The target is dihydroneopterin aldolase from Haemophilus influenzae: MDRVFIEELTVFAQIGVYDWEQQIKQKLVFDLEMAWDCKQAAETDDVVYCLNYAEVSQAIIDYVESKPFLLIERVAYEVADLLESRYQLQGLKIKLSKPKAVAQARNVGVLIVRGCLK

The starting binder is an antibody Fv: VH: QVQLVQSGAEVKKPGASVKVSCKASGYTFVYHAINWMRQAPGQGLEWMGWINGAIGLATYADKFQGRVTFTLDTSISTAYMELSRLRSDDTAVYYCARDGPGYTRGGYFDIWGQGTLVTVSS VL: DVVMTQSPLSLPVTLGQPASISCRSSQSLGEIFGKIFLHWYLQKPGQSPQLLIYEGSNRFSGVPDRFSGSGSGTDFTLKISRVEAEDVGVYYCMQSLRKPLTFGQGTKLEIK

Predicted starting complex, target first:
């Protein structure tokens, strides 16, 4: 299955279970793979057949920055739901990272898999 | 002129299926999604889902998942809604409606079909 | 599901007087693209619905300027500055941000 991808999409979110975390914006990083058949777009050279990755990126940024969250699992699940409801994705992988959450780790996060990319 | 014309009223028995057609004219069919709604007698509007006019992939409200199928025939600019395993509470007027064009779906329905009454009775 | 709550459900109005219809959503409708995902429809007796207002406040083509929409977040209002006989019908708000798309219960406007 062809895939459209977005790498290292950075947002600054109000995220975390501690009171001090809710007073600041913390960096979250999204890496996405979205199952999308690119054949019709390639054959027609017509954007109507494309997955609009610029719009997808902006939707993620706007949504995650619009409200506070406690858990990165919740962020990842709600973003997956939003994208599935607005774009007809047959499969979706979201890696959501919180890079500074553990000082001794380069990165920590969750990987959510939906649909045919399971 | 832009219009959506639906197939005629149908009377069905419980357990049967119904297929409603929605023929578009006056615009480029593949550039717009088709949404399906229903309205039970004396009740409000209920969204059933939508189909992408270009790629033909459908999205269904969870309530209808497994019972409803949306399809297209782009050669005749027509969308179809098929509802199976009909029950008496499926008696309603079924509407197709055109969604706005382009990259950002507005999700507002600017042109509606005239409606198709489906009556499910023993 | 996003619940859309309209009030009043029945709205008798004297011809020529203003009317106002409230729509409240259980979740915010302006969370992406700087747009309001709230729309208004009128269903006249015996007809299919027709679009009046899209994206919170934009009048659809051919809709008289006596109709206006306002609001943000979770609270939205449709106003008719002077009700006319052809305004009779059921008014629905609808949200289009989250699946499933959901309508309010409808507000039946009648001339008293």
């Amino acid at each position: 299955m062809d895939r459209v991808f977005i790498e290292e999409l950075t947002v600054f979110a109000q995220i975390g279970v501690y009171d001090w975390e809710q007073q600041i914006k913390q960096k979250l990083v999204f890496d996405l793979e979205m199952a999308w058949d690119c054949k019709q777009a390639a054959e027609t050279d017509d954007v109507v057949y494309c997955l609009n990755y610029a719009e997808v990126s902006q939707a993620i940024i706007d949504y995650v920055e619009s409200k506070p969250f406690l858990l990165i699992e919740r962020v990842a699940y709600e973003v997956a739901d939003l994208l599935e409801s607005r774009y007809q994705l047959q499969g979706l992988k979201i890696k959501l990272s919180k890079p500074k959450a553990v000082a001794q780790a380069r990165n920590v996060g969750v990987l959510i898999v939906r649909g045919c990319l399971k | 002129q832009v219009q959506l014309v639906q197939s005629g009223a149908e009377v069905k028995k419980p357990g049967a299926s119904v297929k409603v057609s929605c023929k578009a004219s006056g615009y480029t069919f593949v550039y717009h999604a088709i949404n399906w709604m229903r309205q039970a007698p004396g009740q409000g509007l209920e969204w059933m889902g939508w189909i992408n006019g270009a790629i033909g992939l459908a999205t269904y409200a969870d309530k209808f998942q497994g019972r409803v199928t949306f399809t297209l025939d782009t050669s005749i600019s027509t969308a179809y809604m098929e509802l199976s395993r009909l029950r008496s509470d499926d008696t309603a007027v079924y509407y197709c409606a055109r969604d706005g064009p382009g990259y950002t779906r507005g999700g507002y329905f600017d042109i509606w079909g005239q409606g198709t009454l489906v009556t499910v009775s023993s | 599901d996003v619940v859309m709550t309209q009030s009043p459900l029945s709205l008798p109005v004297t011809l020529g007087q203003p009317a106002s219809i409230s729509c409240r959503s259980s979740q915010s409708l302006g969370e992406i693209f700087g747009k309001i995902f709230l729309h208004w429809y009128l269903q006249k007796p015996g007809q299919s619905p027709q679009l009046l207002i899209y994206e919170g406040s934009n009048r659809f083509s051919g809709v008289p300027d006596r109709f206006s929409g306002s609001g943000s977040g979770t609270d939205f209002t449709l106003k008719i500055s002077r009700v006319e006989a052809e305004d009779v019908g059921v008014y629905y708000c609808m949200q289009s941000l989250r699946k499933p798309l959901t309508f309010g219960q409808g507000t039946k406007l009648e001339i008293k």

The site is largely helical. The light chain lies against the target helix bearing E55, A59, D62 and Y63 and reaches across to S85 and R86. The heavy chain covers W36, V48 and Y49 and surrounds the loop residue Q88. Binder residues are marked heavy or light, and unmarked residues are the target's. Numbering is sequential along each chain and follows no antibody scheme. All structures and outcomes are computed rather than measured, with each effect drawn from a comparison of predicted interfaces.

Trial 1 combines heavy T59H, heavy Y103K and light I32H, for a large predicted loss against the start, which remains the working design. Originally, heavy T59 hydrogen-bonds to Q88, heavy Y103 rests on V47 and N52, and light I32 fits among A59, D62, Y63 and R86. The more polar replacements may suit these packing sites poorly, but the variant cannot be placed reliably.

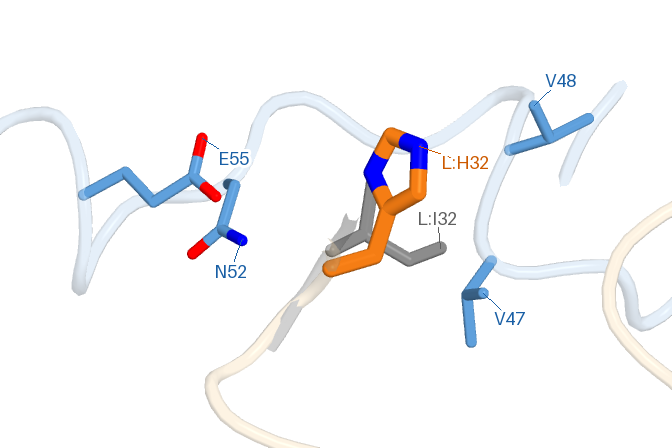
Light I32H near V47, V48, N52 and E55, with the old binder overlaid on the new pose, the old side chain gray, the new orange and the target blue. Here and below, any dashes link polar atoms that lie close in one sampled model; only those that persist from model to model count as bonds in the text.

In trial 2, heavy W50L, heavy T104N and light E31H give a far poorer predicted binder. They remove an indole that lies against Q88 and a hydroxyl bonded to E55, and alter a peripheral glutamate. The new pose is too uncertain to show which matters.

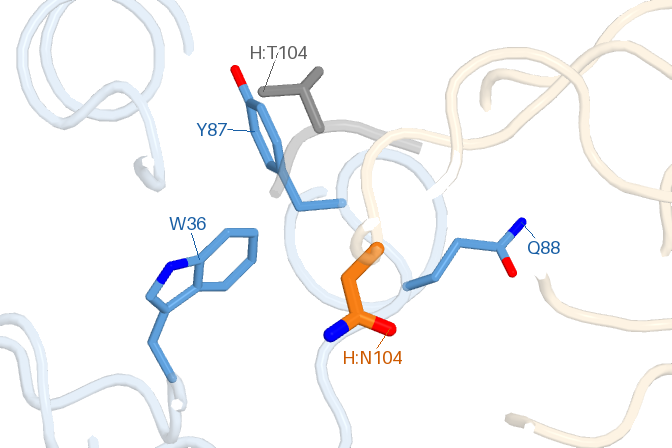
Heavy T104N, overlaid on the new pose, with W36, Y87 and Q88.

Trial 3, heavy Y31N with light E31T, is predicted to be strongly deleterious. Heavy Y31 both bonds to D46 and covers V48, a span that asparagine is probably too short to match. No dependable pose emerges, however, and light E31 may matter despite its slight contact.

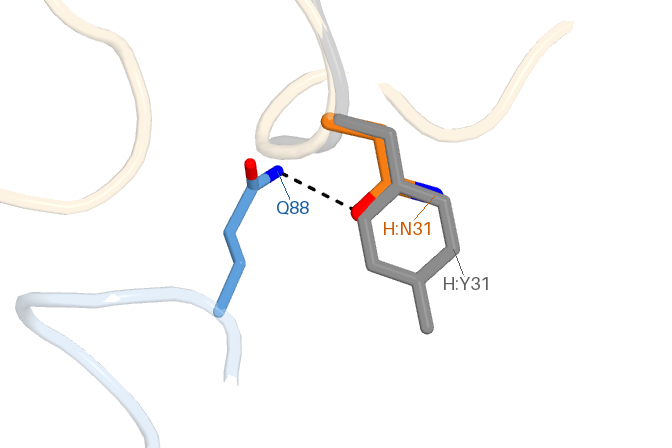
Heavy Y31N, overlaid on the new pose, with Q88.

Trial 4 pairs light F33L with light K99S and is predicted to be neutral. Leucine preserves the packing against E55, Q58 and A59 and the main-chain bond to D62, suggesting that a ring is unnecessary here. Serine only grazes S85, and some heavy-chain contacts lapse. The pair is not kept.

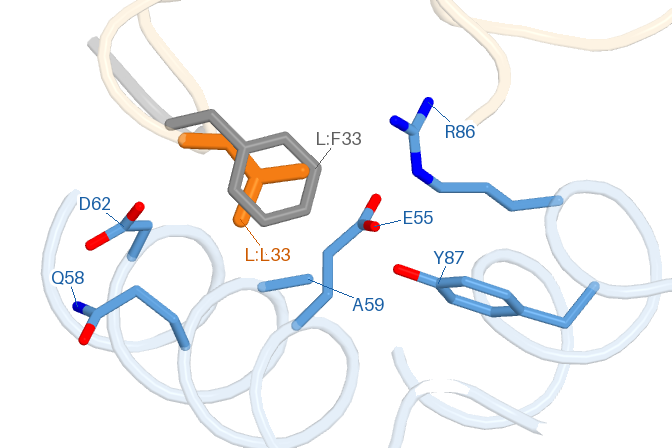
Light F33L with E55, Q58, A59 and D62.

In trial 5, heavy N52H, heavy R105E and light F37D bring a large predicted loss. Heavy N52 had bordered Q88, while the heavy R105 backbone and light F37 ring met R86. Acids might seem to suit that arginine, but they could be repelled by E55 or be costly to bury. The modelled placement is too doubtful to decide.

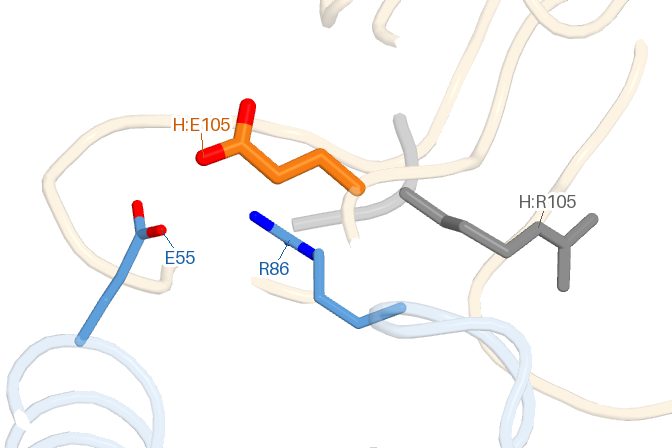
Heavy R105E with E55 and R86.

Trial 6 introduces heavy N52L, heavy I55V and light E31A, making a much poorer predicted binder. Valine shortens the side chain that meets W36, and the other mutations remove polar groups near Q88 and S66. Without a trustworthy pose, the cause stays open.

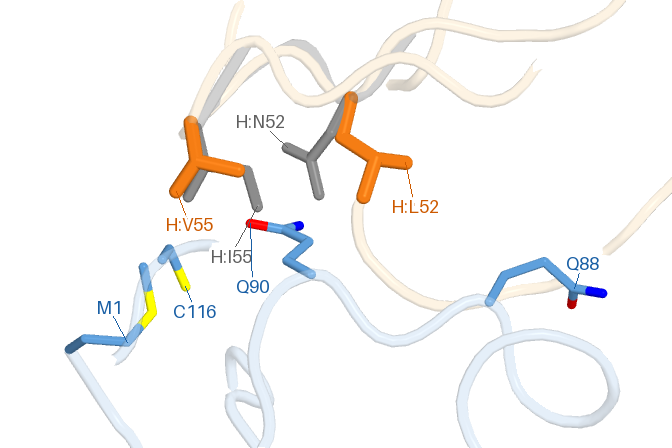
Heavy I55V and heavy N52L, overlaid on the new pose, with M1, Q88, Q90 and C116.

Trial 7, with heavy Y31R, light E31K and light F37Y, is predicted to be severely deleterious. It replaces the tyrosine serving D46 and V48, reverses a peripheral charge and adds a hydroxyl to the ring against R86. Arginine could in principle pair with D46, but no reliable complex supports this.

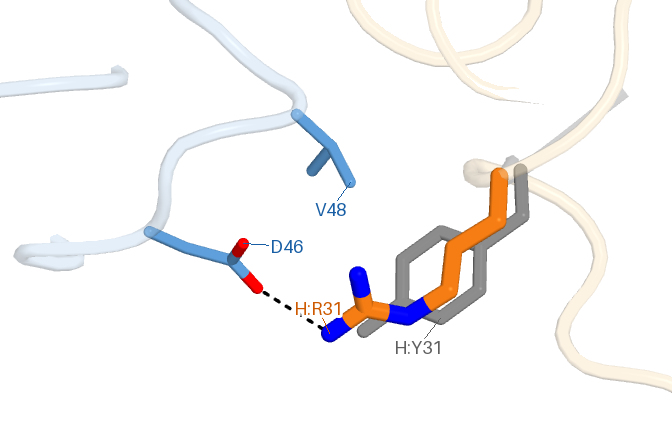
Heavy Y31R with D46 and V48.

In trial 8, light F33L, light R98F and light K99Q yield a better predicted binder, which becomes the working design. Light R98 had bonded to Y63 while sitting near the like charge of K67; phenylalanine instead nestles against Y63, D81 and L82. Light Q99 adds a main-chain hydrogen bond to S85, and light L33 keeps its predecessor's contacts. Less repulsion and more nonpolar packing plausibly help, although no mutation is tested alone.

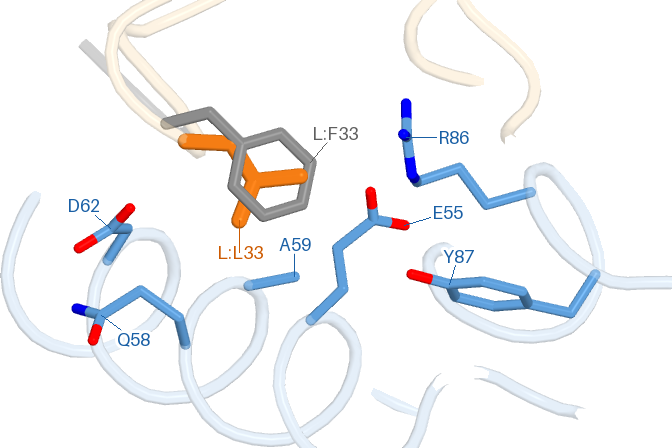
Light F33L beside E55, Q58, A59, D62 and R86.

Trial 9 applies heavy W50Y, light I32W and light Q99N, at a large predicted loss. The new tryptophan reaches L82, L83 and R86, and the tyrosine bonds to the S85 backbone. Yet light N99 lacks the bond to S85, and heavy A54, heavy I55 and heavy L57 lose their packing against V48, W36 and Q88, respectively. Extra bulk under the light chain may unseat the heavy chain.

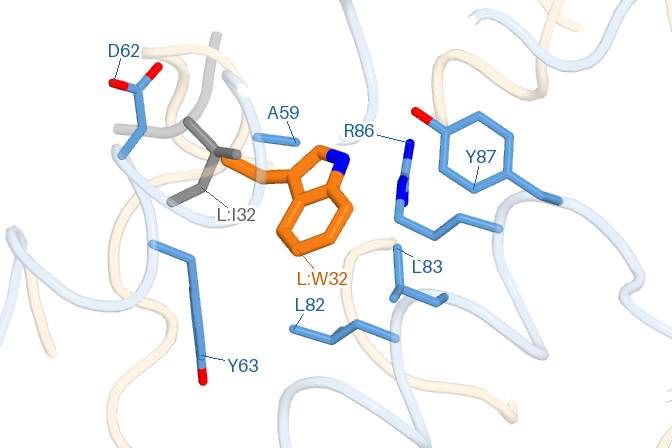
Light I32W with A59, Y63, L82, L83 and R86.

Trial 10 joins heavy I55Q to the reversions light L33F and light F98R, and is predicted to be neutral. Arginine again bonds to Y63 near K67, while glutamine stays against W36 and bonds to the Y49 backbone. Either these effects offset each other, or light F98 contributes less than its contacts suggest. The working design stands.

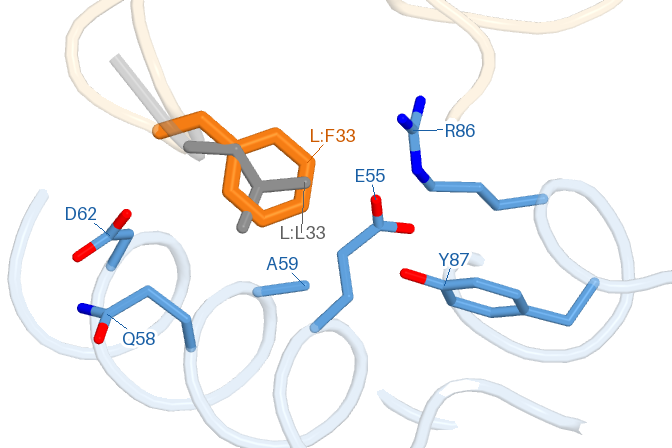
Light L33F with E55, Q58, A59, D62 and R86.

In trial 11, heavy I55Q, heavy T104Y and light F98H leave predicted binding about level and are not retained. Where threonine met E55, tyrosine reaches W36 and Y87 and bonds to the backbones of C50 and N52. Histidine gives up most of the phenylalanine's packing, perhaps cancelling any benefit.

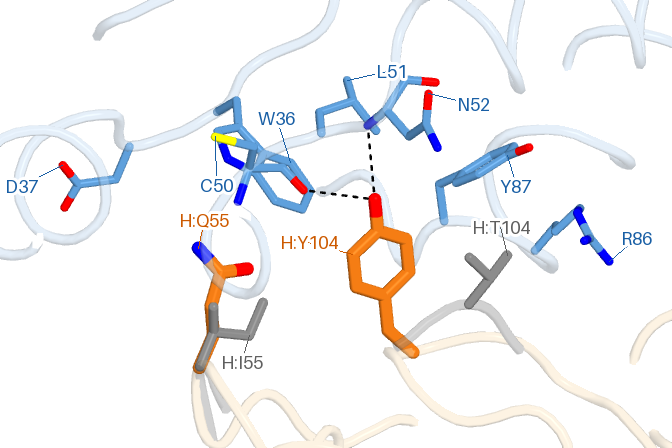
Heavy T104Y and heavy I55Q, overlaid on the new pose, with W36, C50, N52 and Y87.

Trial 12, comprising heavy Y103S, light L97G and light F98R, produces a far poorer predicted binder. The outgoing side chains cover V47, V48 and N52 on one side and Y63, D81 and L82 on the other. Weakening both patches together may explain why no credible pose results.

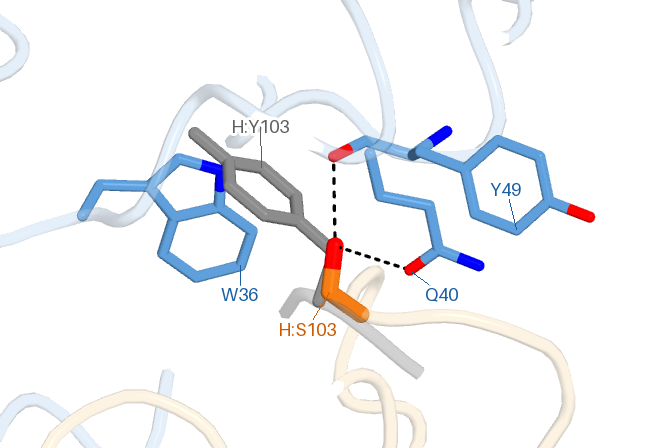
Heavy Y103S, overlaid on the new pose, with W36, Q40 and Y49.

In trial 13, heavy A58E, heavy R105Q and light L97S are predicted to be strongly deleterious. They put a charge near Q88, replace an arginine bonded to the S85 backbone and remove a leucine that meets L82. Any could contribute, and the new geometry is uncertain.

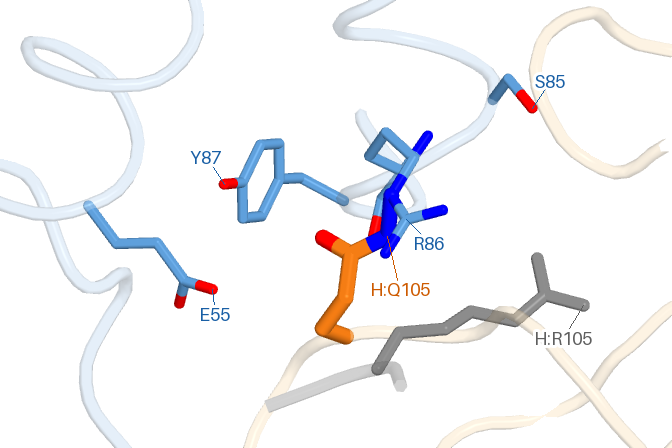
Heavy R105Q with E55, S85, R86 and Y87.

Trial 14 pairs heavy V30I with light F37W for a predicted gain, and both enter the working design. Tryptophan keeps the contact with R86, and its broader ring may be a better partner for arginine. Heavy I30, like the valine, only skims V48 and Y49, but heavy I55 now reaches Y49. Either mutation could be responsible.

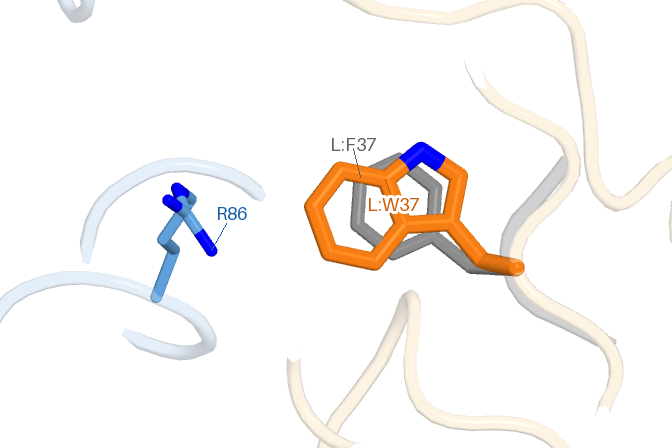
Light F37W with R86.

Trial 15, with heavy I55Q, heavy T104S and light Q99S, is predicted to be neutral and is set aside. Heavy S104 gains a hydrogen bond to E55, while heavy Q55 keeps W36 but loses Y49. Light S99 forfeits the glutamine's bonds to S85, though the light L97 backbone supplies another. The exchanges appear to balance.

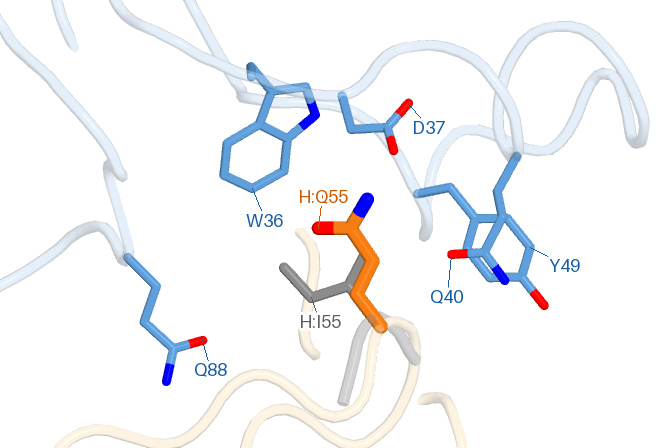
Heavy I55Q with W36, Q40, Y49 and Q88.

In trial 16, heavy Y103P, light G30P and light I32V are predicted to be beneficial and are carried forward. Light P30 settles against Y63 and S66, where glycine had no steady contact, and light V32 preserves the isoleucine's packing. Heavy P103 surrenders most of the tyrosine's contacts, including a bond to N52, but neighbouring heavy T104 now meets Y87. The prolines may also stiffen their loops, though the credit cannot be divided.

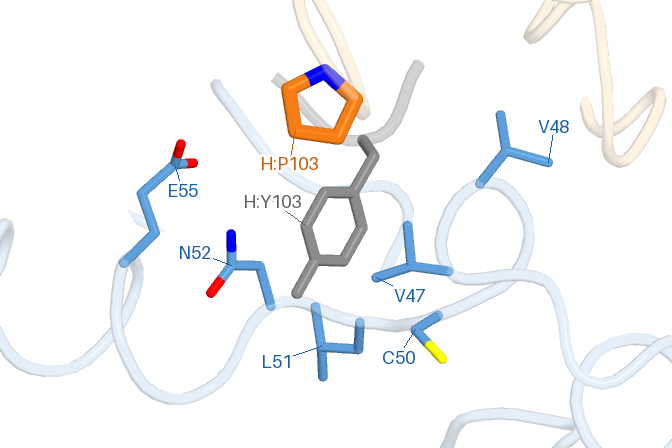
Heavy Y103P with V47, V48, C50, N52 and E55.

Trial 17 combines heavy A54L with light W37Q and gives a poorer predicted binder. Glutamine scarcely reaches R86, which the indole had covered. Leucine meets V48 and Y49 as alanine did, while other heavy-chain contacts with V48, W36 and Y87 disappear. Both crowding and the missing ring are plausible causes.

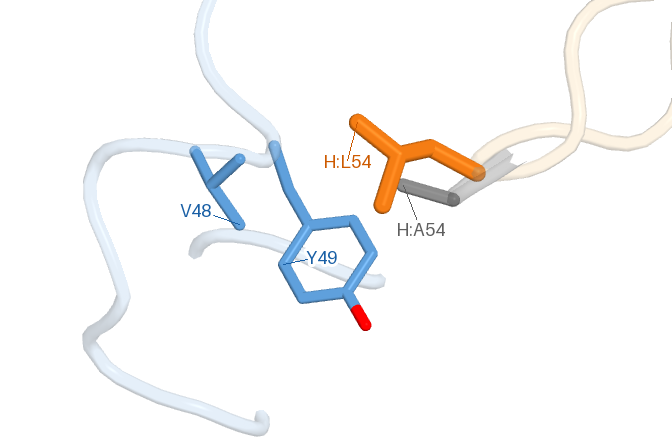
Heavy A54L with V48 and Y49.

In trial 18, heavy W50N, light P30I and light F98V cause a large predicted loss. Aromatic rings leave Q88 and the Y63–L82 patch, and the proline against Y63 and S66 goes too. Lost packing is a likely reason, although the variant has no well-defined placement.

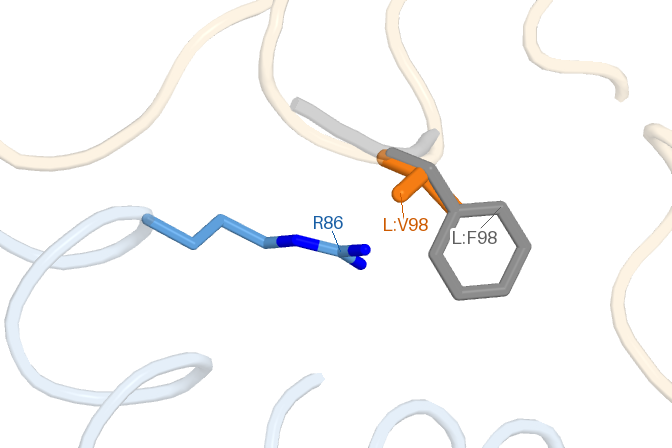
Light F98V, overlaid on the new pose, with R86.

The best design overall is that of trial 16, a far better predicted binder than the start, with a confidently modelled interface. It carries V30I and Y103P in the heavy chain and G30P, I32V, F33L, F37W, R98F and K99Q in the light chain.

Its sequence is: VH: QVQLVQSGAEVKKPGASVKVSCKASGYTFIYHAINWMRQAPGQGLEWMGWINGAIGLATYADKFQGRVTFTLDTSISTAYMELSRLRSDDTAVYYCARDGPGPTRGGYFDIWGQGTLVTVSS VL: DVVMTQSPLSLPVTLGQPASISCRSSQSLPEVLGKIWLHWYLQKPGQSPQLLIYEGSNRFSGVPDRFSGSGSGTDFTLKISRVEAEDVGVYYCMQSLFQPLTFGQGTKLEIK

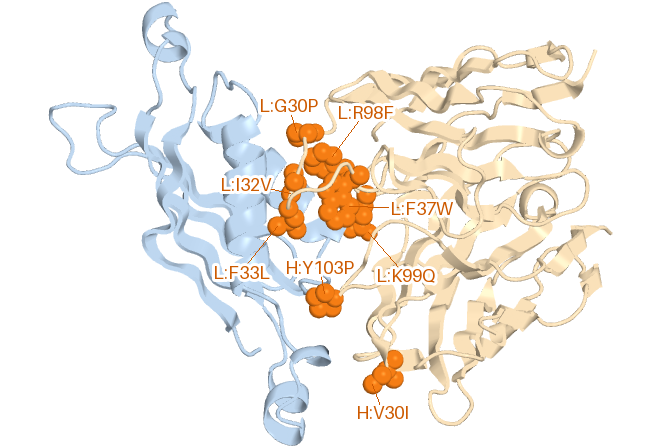
The final complex, with the target pale blue, the binder pale orange and side chains that differ from the start as orange spheres.

Against this target, the predictions favor compact nonpolar side chains along the E55–S66 helix: proline at light 30, valine or isoleucine at light 32, and leucine at light 33, where phenylalanine also serves. They favor an aromatic ring at light 37 against R86 and leucine at light 97 against L82. Phenylalanine at light 98 suits the Y63–L82 patch, though arginine and histidine are tolerated in some combinations.

In the heavy chain, the favored arrangement holds Q88 among heavy W50, N52, L57 and T59, and covers W36, V48 and Y49 with heavy Y31, A54 and I55, the last of which can give way to glutamine. Heavy R105 and light Q99 supply hydrogen bonds around S85.

Because every trial changes several residues, the cautions apply to combinations. The predictions disfavor those that strip rings from heavy 31, heavy 50 or light 37, replace heavy R105, shrink light L97, or enlarge light 32 or heavy 54. Every variant altering heavy N52 or light E31 is also a far poorer predicted binder, so a slight contact alone is no assurance that a position is free to change.